# Reading an antibody interface with Ycf3, mutation by mutation

The target is photosystem I assembly protein Ycf3 from Microcystis aeruginosa, possibly a single domain of it: MAYLNRGVLYYHQQQEPDLALSDYNQAININPREAQAYANRGVLYYYRQEREKAIRDLRQAAELFRQQGDAFYEEIMKVLRELGAV

The starting antibody Fv: VH: EVQLVESGGGLVQPGGSLRLSCVASGLTLSKYSMSWVRQAPGKGLEWVSAIHSSGDLTYYSDSVKGRFTISRDSSMNTLYLQMDSLRVEDTAVYFCARNYYSYSRRRVGGSRGLDYWGQGTLVTVSS VL: QSVVTQPPSVSAAPGQKVTISCSGGSFSLKYSSVSWYQQLPGTAPKLLIYDDNKRPSGIPDRFSGSKSGTSATLDITGLQTGDEADYYCGTTRFIFPIWVFGGGTKLTVL

The predicted pose of the binder on its target:
Amino acid sequence: MAYLNRGVLYYHQQQEPDLALSDYNQAININPREAQAYANRGVLYYYRQEREKAIRDLRQAAELFRQQGDAFYEEIMKVLRELGAV
Amino acid sequence: EVQLVESGGGLVQPGGSLRLSCVASGLTLSKYSMSWVRQAPGKGLEWVSAIHSSGDLTYYSDSVKGRFTISRDSSMNTLYLQMDSLRVEDTAVYFCARNYYSYSRRRVGGSRGLDYWGQGTLVTVSS
Amino acid sequence: QSVVTQPPSVSAAPGQKVTISCSGGSFSLKYSSVSWYQQLPGTAPKLLIYDDNKRPSGIPDRFSGSKSGTSATLDITGLQTGDEADYYCGTTRFIFPIWVFGGGTKLTVL
């Protein structure tokens, strides 16, 4: 039996880390208090194994989510604990 | 054509060990993060473990941490799950699945999914 | 205790529409991508919807996903008897590929 849907995600597996970094940097430049842009840049740095840059951005995201009263603060704090950064 | 084929399941007594294998064809395993997901009889899906495409980062559910070890052999294009200290509650069909990941402008943590699954291998832990 | 919640079952007649919900409760889906999986009896799960609302090639457009606020939905129109299956939503815990699945929804086509 053929896998009729098995090729679908090949075209969606493109990884554009430099474009993603540029987009996050621009989002931060436009709104330096946008917590998700820091969180996303932190995730990008984590997967690129740039641990210290990841932690820096995740801490900034956590502080911004905390200031906004957003419960996502707790999810970021769990990650920071797993990384040994709190 | 992408295929993931699990093997290594069987009947084992509590406290025993098994090693599961997942052989990939039609994709290069080391380019992707991979997961093990299990399903106990009559139950839902439970994520078990994952390995990042780098091979350096591994993740485990609390229910298996310290007992199971995920690994891979890039030359054999094979993912492994070493299961030690097996318990009756580990009885399940074990699937390997590919994690896709792409960067996202809007989503924290990127866009993710389990887009290819094997057919599963049954592990039965019983006295 | 983040739990992703689905109704345990839904049913409808052939040709009708069903909606299956997926709610994170205290675990917010606001920032996460949601995927949906179909598991036909005796088979492995299959990716049905990714990135909240996108279909892999080969999935008919009568399957659609959406996300609003803290919940996600899978809509299935034009129900067929072959659609009888268990349906799962899934997401990851933020940065790590640590998957959380809903408890599954059994669809019965009457």

Antibody residues carry H: or L: for the heavy or light chain and are numbered sequentially along each. Unprefixed residues belong to the target.

The site is largely helical. CDR-H3 reaches from A20, D23 and Y24 across to Q36 and N40, while CDR-L3 covers a hydrophobic surface including V43, I76 and V79. CDR-H2 meets Y46 and Y47, and CDR-L1 lies by F65, D70 and F72.

All structures and binding outcomes here are computed, and none has been measured. Each variant is compared with the reference, the best design up to that point.

## 1. H:Y101K + L:Y50N

With H:Y101K + L:Y50N, predicted binding is essentially unchanged. In CDR-H3, lysine only grazes Y47, where the tyrosine rested, and framework position L:50 loses a marginal contact with L9. Neither ring seems essential, and the starting design remains the reference.

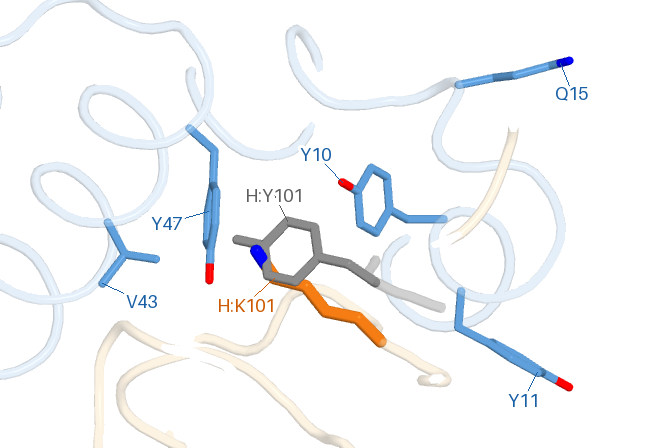
H:Y101K near Y11, V43 and Y47, with the old side chain gray, the new one orange and target residues blue. Each close-up shows one of several predicted models, with close polar atoms joined by dashes; some don't hold up in repeat predictions, and the text doesn't count them.

## 2. H:V108I

H:V108I is a better predicted binder and becomes the reference. This CDR-H3 residue keeps its contacts with Q36, A39 and F72 and now also reaches F65. The extra methylene probably fills spare room beside the two phenylalanines while preserving the β-branched shape.

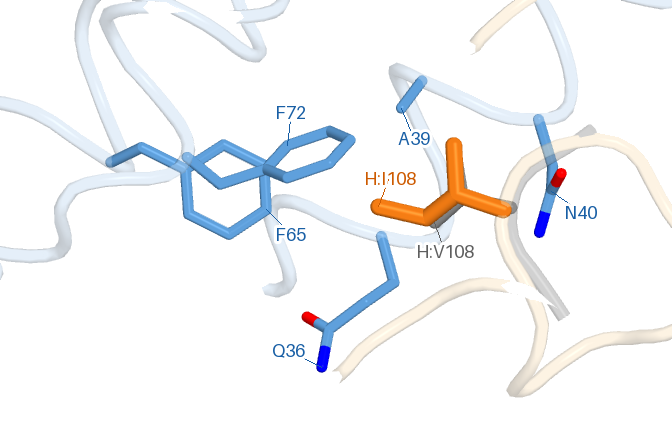
H:V108I among Q36, A39, N40, F65 and F72.

## 3. H:Y116L + L:Y50N + L:K54G + L:I95V

H:Y116L + L:Y50N + L:K54G + L:I95V underperforms in silico and is dropped. Only L:95, in CDR-L3, has steady target contacts. Valine retains V43, V79 and the backbone hydrogen bond to Y47 but loses Y46. Shortening it may loosen the packing, though the pose shifts and the other mutations could act indirectly.

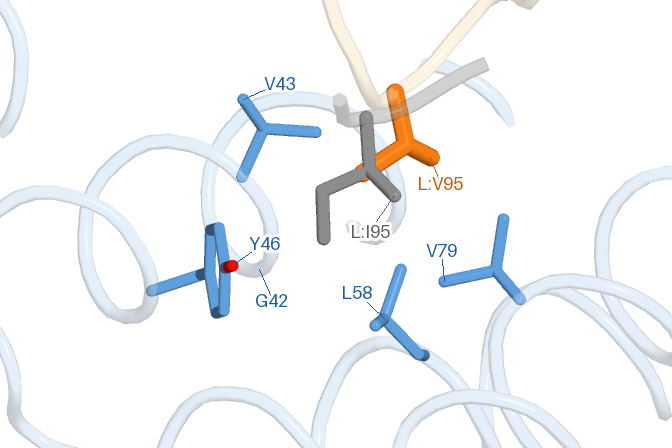
L:I95V beside V43, Y46, L58 and V79.

## 4. H:L57I + H:G110S

Predicted binding is reduced by H:L57I + H:G110S, so the reference stands. In CDR-H2, leucine lies against Y46 and Y47, whereas isoleucine merely brushes Y46 and Q49. Serine at H:110 makes only glancing contacts, as glycine did. Either altered branching or lost CDR-H3 flexibility could underlie the accompanying shift in pose.

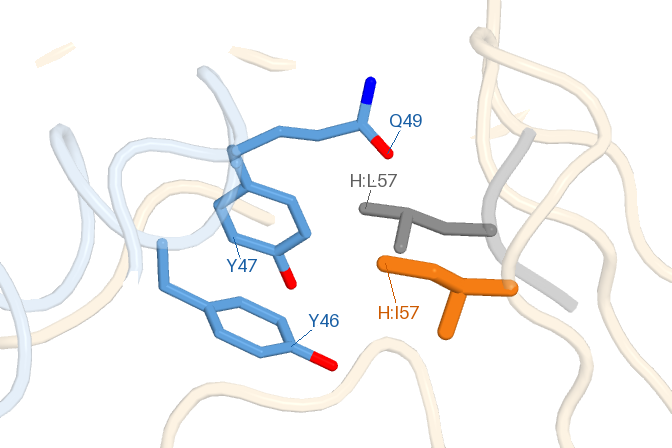
H:L57I near Y46, Y47 and Q49.

## 5. L:P56T + L:F94Y

L:P56T + L:F94Y is strongly disfavored by the calculation and is discarded. The antibody cannot be placed reliably, so the new contacts are unknown. L:P56 has no steady contact in the reference, but L:F94 nestles among V43, L58, F72, I76 and V79. Adding a hydroxyl in such nonpolar surroundings is the likelier problem.

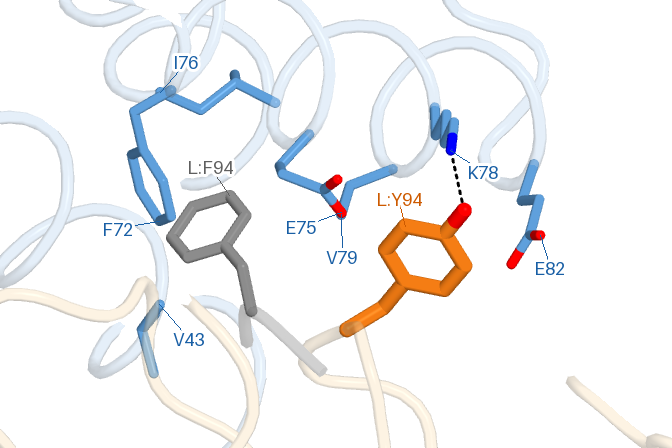
L:F94Y with V43, F72, I76 and V79.

## 6. H:Y101I + H:R105S + H:R107Y + L:T92R

H:Y101I + H:R105S + H:R107Y + L:T92R outperforms the reference in silico and replaces it. The pose shifts, and H:I101 lies against Q14 with a backbone-to-backbone hydrogen bond; H:Y103 also gains Q14. H:S105 trades the arginine's backbone bond to N40 for bonds to Y10 and Q36, while H:107 keeps its own to N40. L:R92 adds a hydrogen bond to Y47 from a previously uninvolved position. The broader polar network plausibly helps, but no mutation can be credited alone.

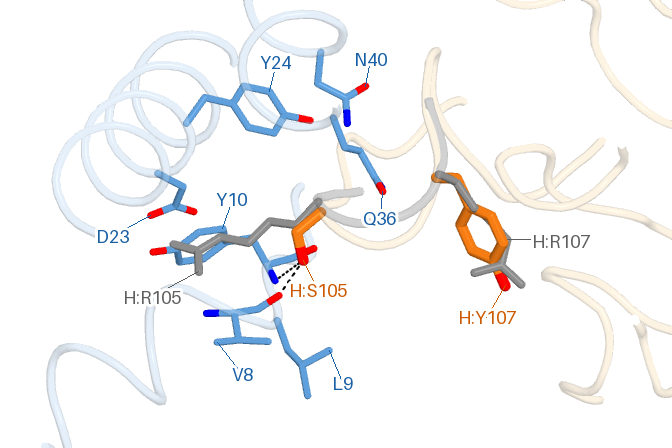
H:R105S and H:R107Y near Y10, D23, Q36 and N40.

## 7. H:Y107D + L:P97T

H:Y107D + L:P97T is a much poorer predicted binder and is not kept. Aspartate preserves the backbone bond to N40, but threonine gives up most of the proline's contact with Y47. The pose moves, with H:I101 leaving Q14 and H:Y103 leaving Q14 and A20. The new charge or the loss of proline's rigidity may unsettle the loops.

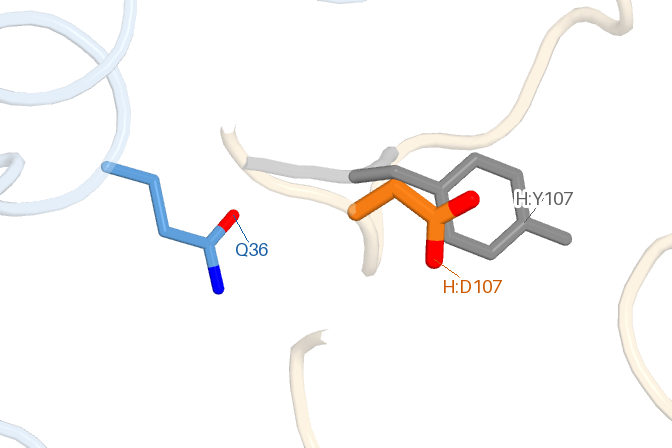
H:Y107D beside Q36.

## 8. L:I95L

L:I95L leaves predicted binding about level, and isoleucine stays. Leucine makes the same contacts with V43, Y46 and V79 and the same backbone bond to Y47, suggesting that either isomer fits. Contacts gained elsewhere, by H:Y103 with H12 and Q13 and by L:F96 with L83, bring no evident benefit.

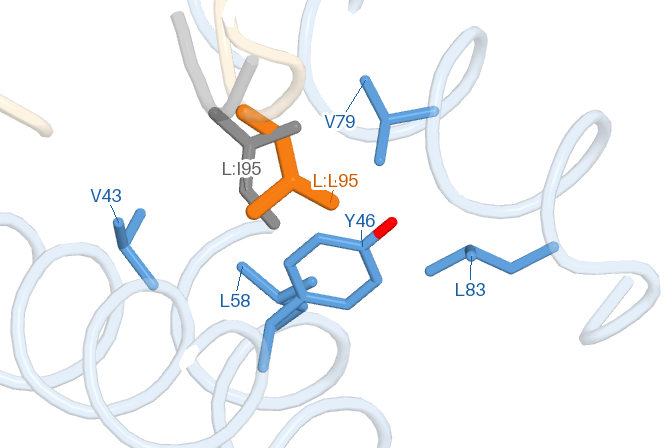
L:I95L among V43, Y46, V79 and L83.

## 9. H:L57I + H:I101Q + H:I108M + L:F96M

For H:L57I + H:I101Q + H:I108M + L:F96M, predicted binding is sharply reduced, and the reference holds. H:M108 keeps all the isoleucine's partners, H:57 switches from Y47 to Y46, and L:96 exchanges Y46 for E82. H:Q101 abandons Q14 for Y47, while H:Y103 loses Q14 and A20 and H:S104 its bond to Y24. This loosening of CDR-H3 may be the main cost.

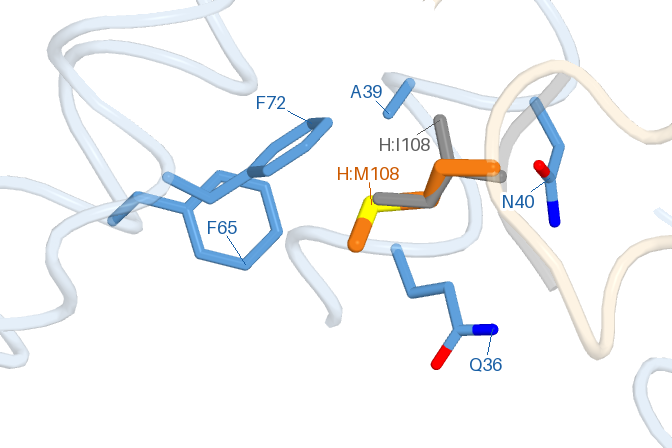
H:I108M among Q36, A39, F65 and F72.

## 10. H:Y32W + H:S105R + H:G110F + L:Y31L

H:Y32W + H:S105R + H:G110F + L:Y31L underperforms badly in silico and is set aside. In CDR-L1, leucine touches F72 and E75 but forfeits the tyrosine's contacts with Q36 and F65 and its hydrogen bond to D70. H:R105 loses the serine's bonds to Y10 and Q36, and neither new aromatic finds a steady partner. With L:R92 also releasing Y47, the losses are too widespread to assign to one mutation.

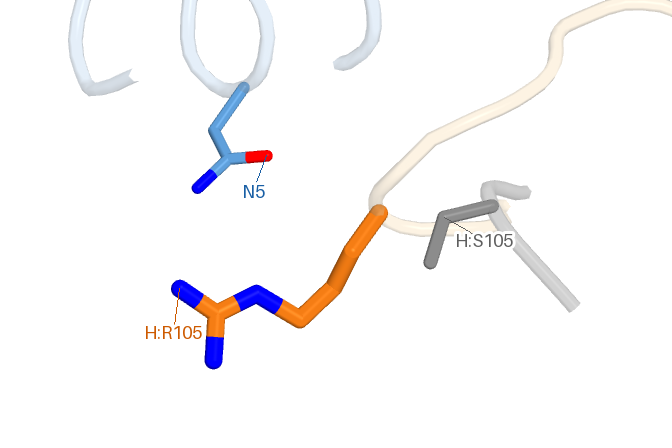
H:S105R near N5, with the old binder superposed on the new pose.

## 11. H:S104I

The calculation strongly disfavors H:S104I, so serine is retained. Serine sits against Y11 while its backbone hydrogen-bonds to Y24 and N40; isoleucine holds none of these. H:Y103 also loses Q14 and A20. A bulky, branched side chain probably prevents this stretch of backbone from approaching the target.

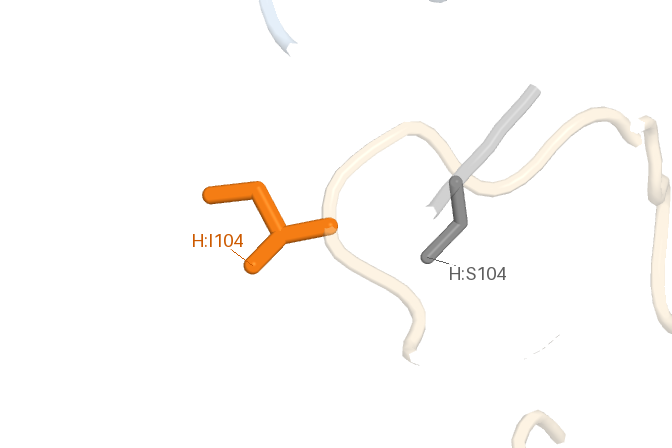
H:S104I with the old binder superposed on the new pose and no target residue close enough to draw.

## 12. H:R106V

H:R106V makes no appreciable difference to predicted binding and is not adopted. A backbone bond to Q36 gives way to packing against Y10, and H:Y59 loses its bond to Y46. Gain and loss may balance, and the positive charge appears dispensable.

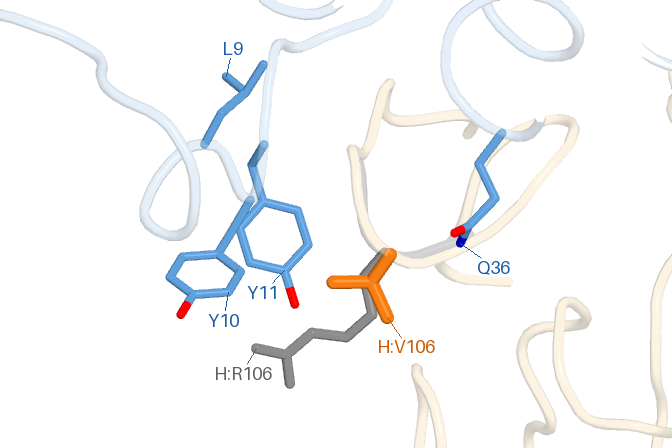
H:R106V near Y10, Y11 and Q36.

## 13. H:Y100F + H:S104R + H:S105G + H:Y107L

H:Y100F + H:S104R + H:S105G + H:Y107L is a far poorer predicted binder and goes no further. Positions H:104 and H:105 lose all steady contact, H:107 loses its bond to N40, and H:100 its slight touch on Q13. CDR-H2 contacts with Y47 and Q49 also disappear. This fits a need for a small residue at H:104, although variant 11 is the cleaner evidence.

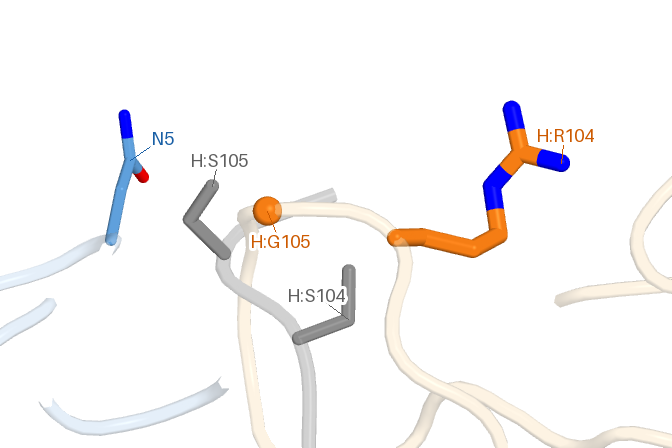
H:S104R and H:S105G near N5, with the old binder superposed on the new pose.

## 14. H:Y103N

H:Y103N reduces predicted binding, and tyrosine stays. The tyrosine spans Q14, A20 and L44 and pairs its backbone with that of H12, whereas asparagine contacts only L9. Neighboring H:S104 loses its bonds to Y24 and N40 too, so the large ring probably helps seat the whole segment.

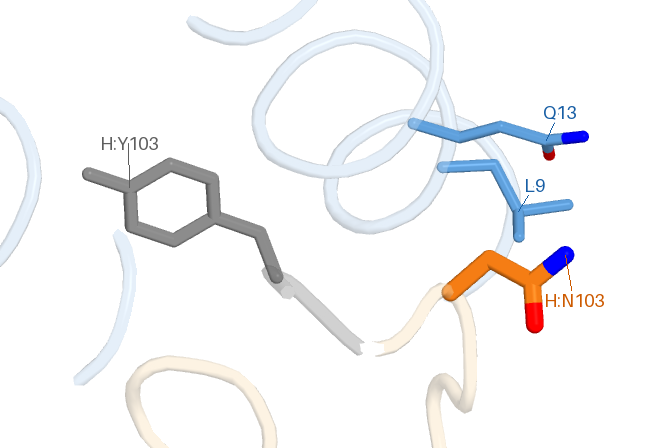
H:Y103N near L9 and Q13, with the old binder superposed on the new pose.

## 15. H:S33R + L:F94H

H:S33R + L:F94H is heavily disfavored by the calculation, leaving the reference in place. In a shifted pose, H:R33 of CDR-H1 hydrogen-bonds to H12 and L:H94 to E75. The histidine touches K78 and V79 but loses V43, L58, F72 and I76. As in variant 5, a more polar ring seems ill suited to this patch, though neither variant isolates it.

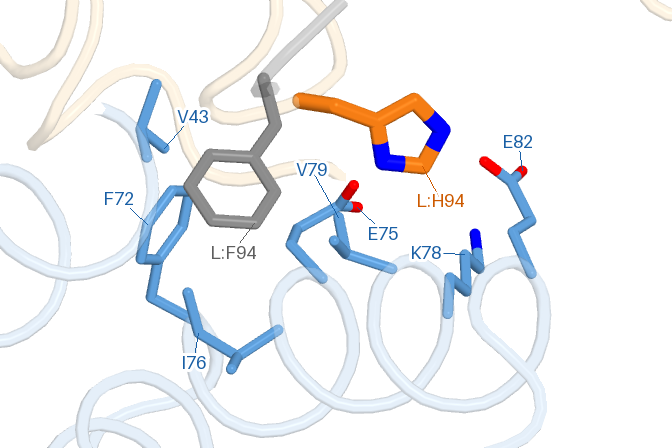
L:F94H with V43, F72, E75, K78 and V79.

## 16. H:S53E + L:F96G

Predicted binding is improved by H:S53E + L:F96G, which becomes the reference. In CDR-H2, glutamate gives up the serine's bond to Q14 and finds no steady partner. Glycine sheds the ring's contacts with Y46 and V79 but gains a backbone bond to Y47. Glycine may let CDR-L3 settle more comfortably, but several other contacts are lost, and the contacts alone do not explain the gain.

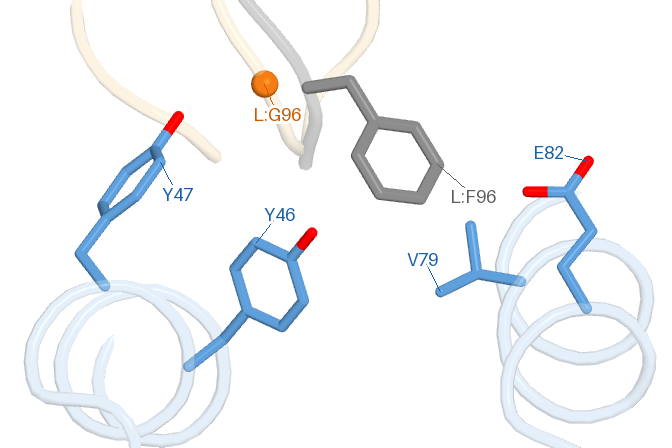
L:F96G near Y46, Y47, V79 and E82.

## 17. H:S102E + H:S105R

H:S102E + H:S105R outperforms the reference in silico and is carried forward. H:102 moves from Y11 to Q13. At H:105, arginine keeps the backbone bond to Q36 and replaces the serine's bond to V8 with a salt bridge and a hydrogen bond to D23, also lying against A27. Charge pairing is a plausible contributor. The same mutation finds no such partner in variant 10, so its value probably depends on the surrounding residues.

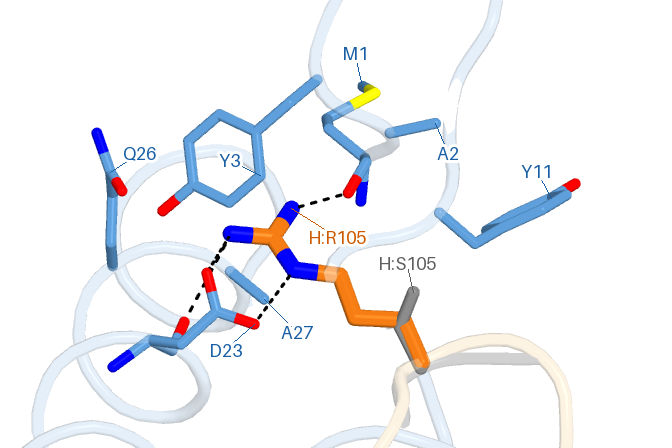
H:S105R beside D23, Q26 and A27.

## The resulting design

Variant 17 is the best overall, a far better predicted binder than the start, with a confidently modelled interface: VH: EVQLVESGGGLVQPGGSLRLSCVASGLTLSKYSMSWVRQAPGKGLEWVSAIHESGDLTYYSDSVKGRFTISRDSSMNTLYLQMDSLRVEDTAVYFCARNYIEYSRRYIGGSRGLDYWGQGTLVTVSS VL: QSVVTQPPSVSAAPGQKVTISCSGGSFSLKYSSVSWYQQLPGTAPKLLIYDDNKRPSGIPDRFSGSKSGTSATLDITGLQTGDEADYYCGTRRFIGPIWVFGGGTKLTVL

It carries H:S53E + H:Y101I + H:S102E + H:R107Y + H:V108I + L:T92R + L:F96G, with H:105 back at its original arginine.

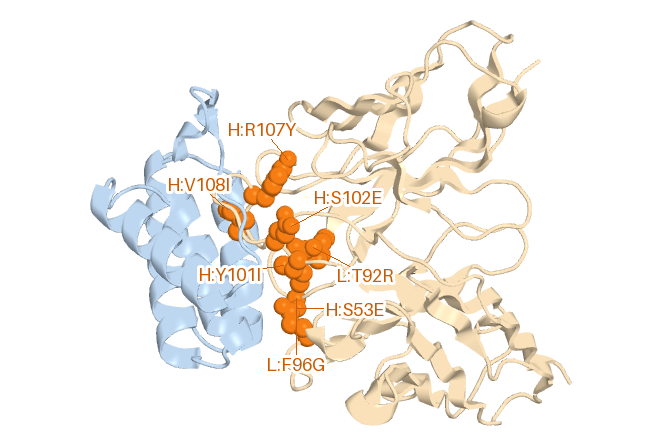
The final complex, with the target pale blue, the binder pale orange and side chains that differ from the start as orange spheres.

## What Ycf3 wants from a binder

The predictions favor a CDR-H3 whose backbone can hydrogen-bond to Y24, Q36 and N40. Single mutations support a large aromatic at H:103 against A20 and L44, a small serine at H:104, and isoleucine at H:108 against F65 and F72. Arginine suits H:105 when it can reach D23, while H:106 appears more tolerant.

On the light chain, they favor isoleucine or leucine at L:95 over V43, Y46 and V79. Evidence from combined mutations points to phenylalanine at L:94 on the hydrophobic patch, tyrosine at L:31 bonding to D70, and glycine at L:96 beside Y47. In CDR-H2, leucine at H:57 appears to suit Y47.

The changes to avoid, by these predictions, are bulk at H:104, a small polar replacement at H:103 and, less certainly, polar rings at L:94. New hydrogen bonds are not expected to help much if they come at the cost of hydrophobic packing or the seating of CDR-H3.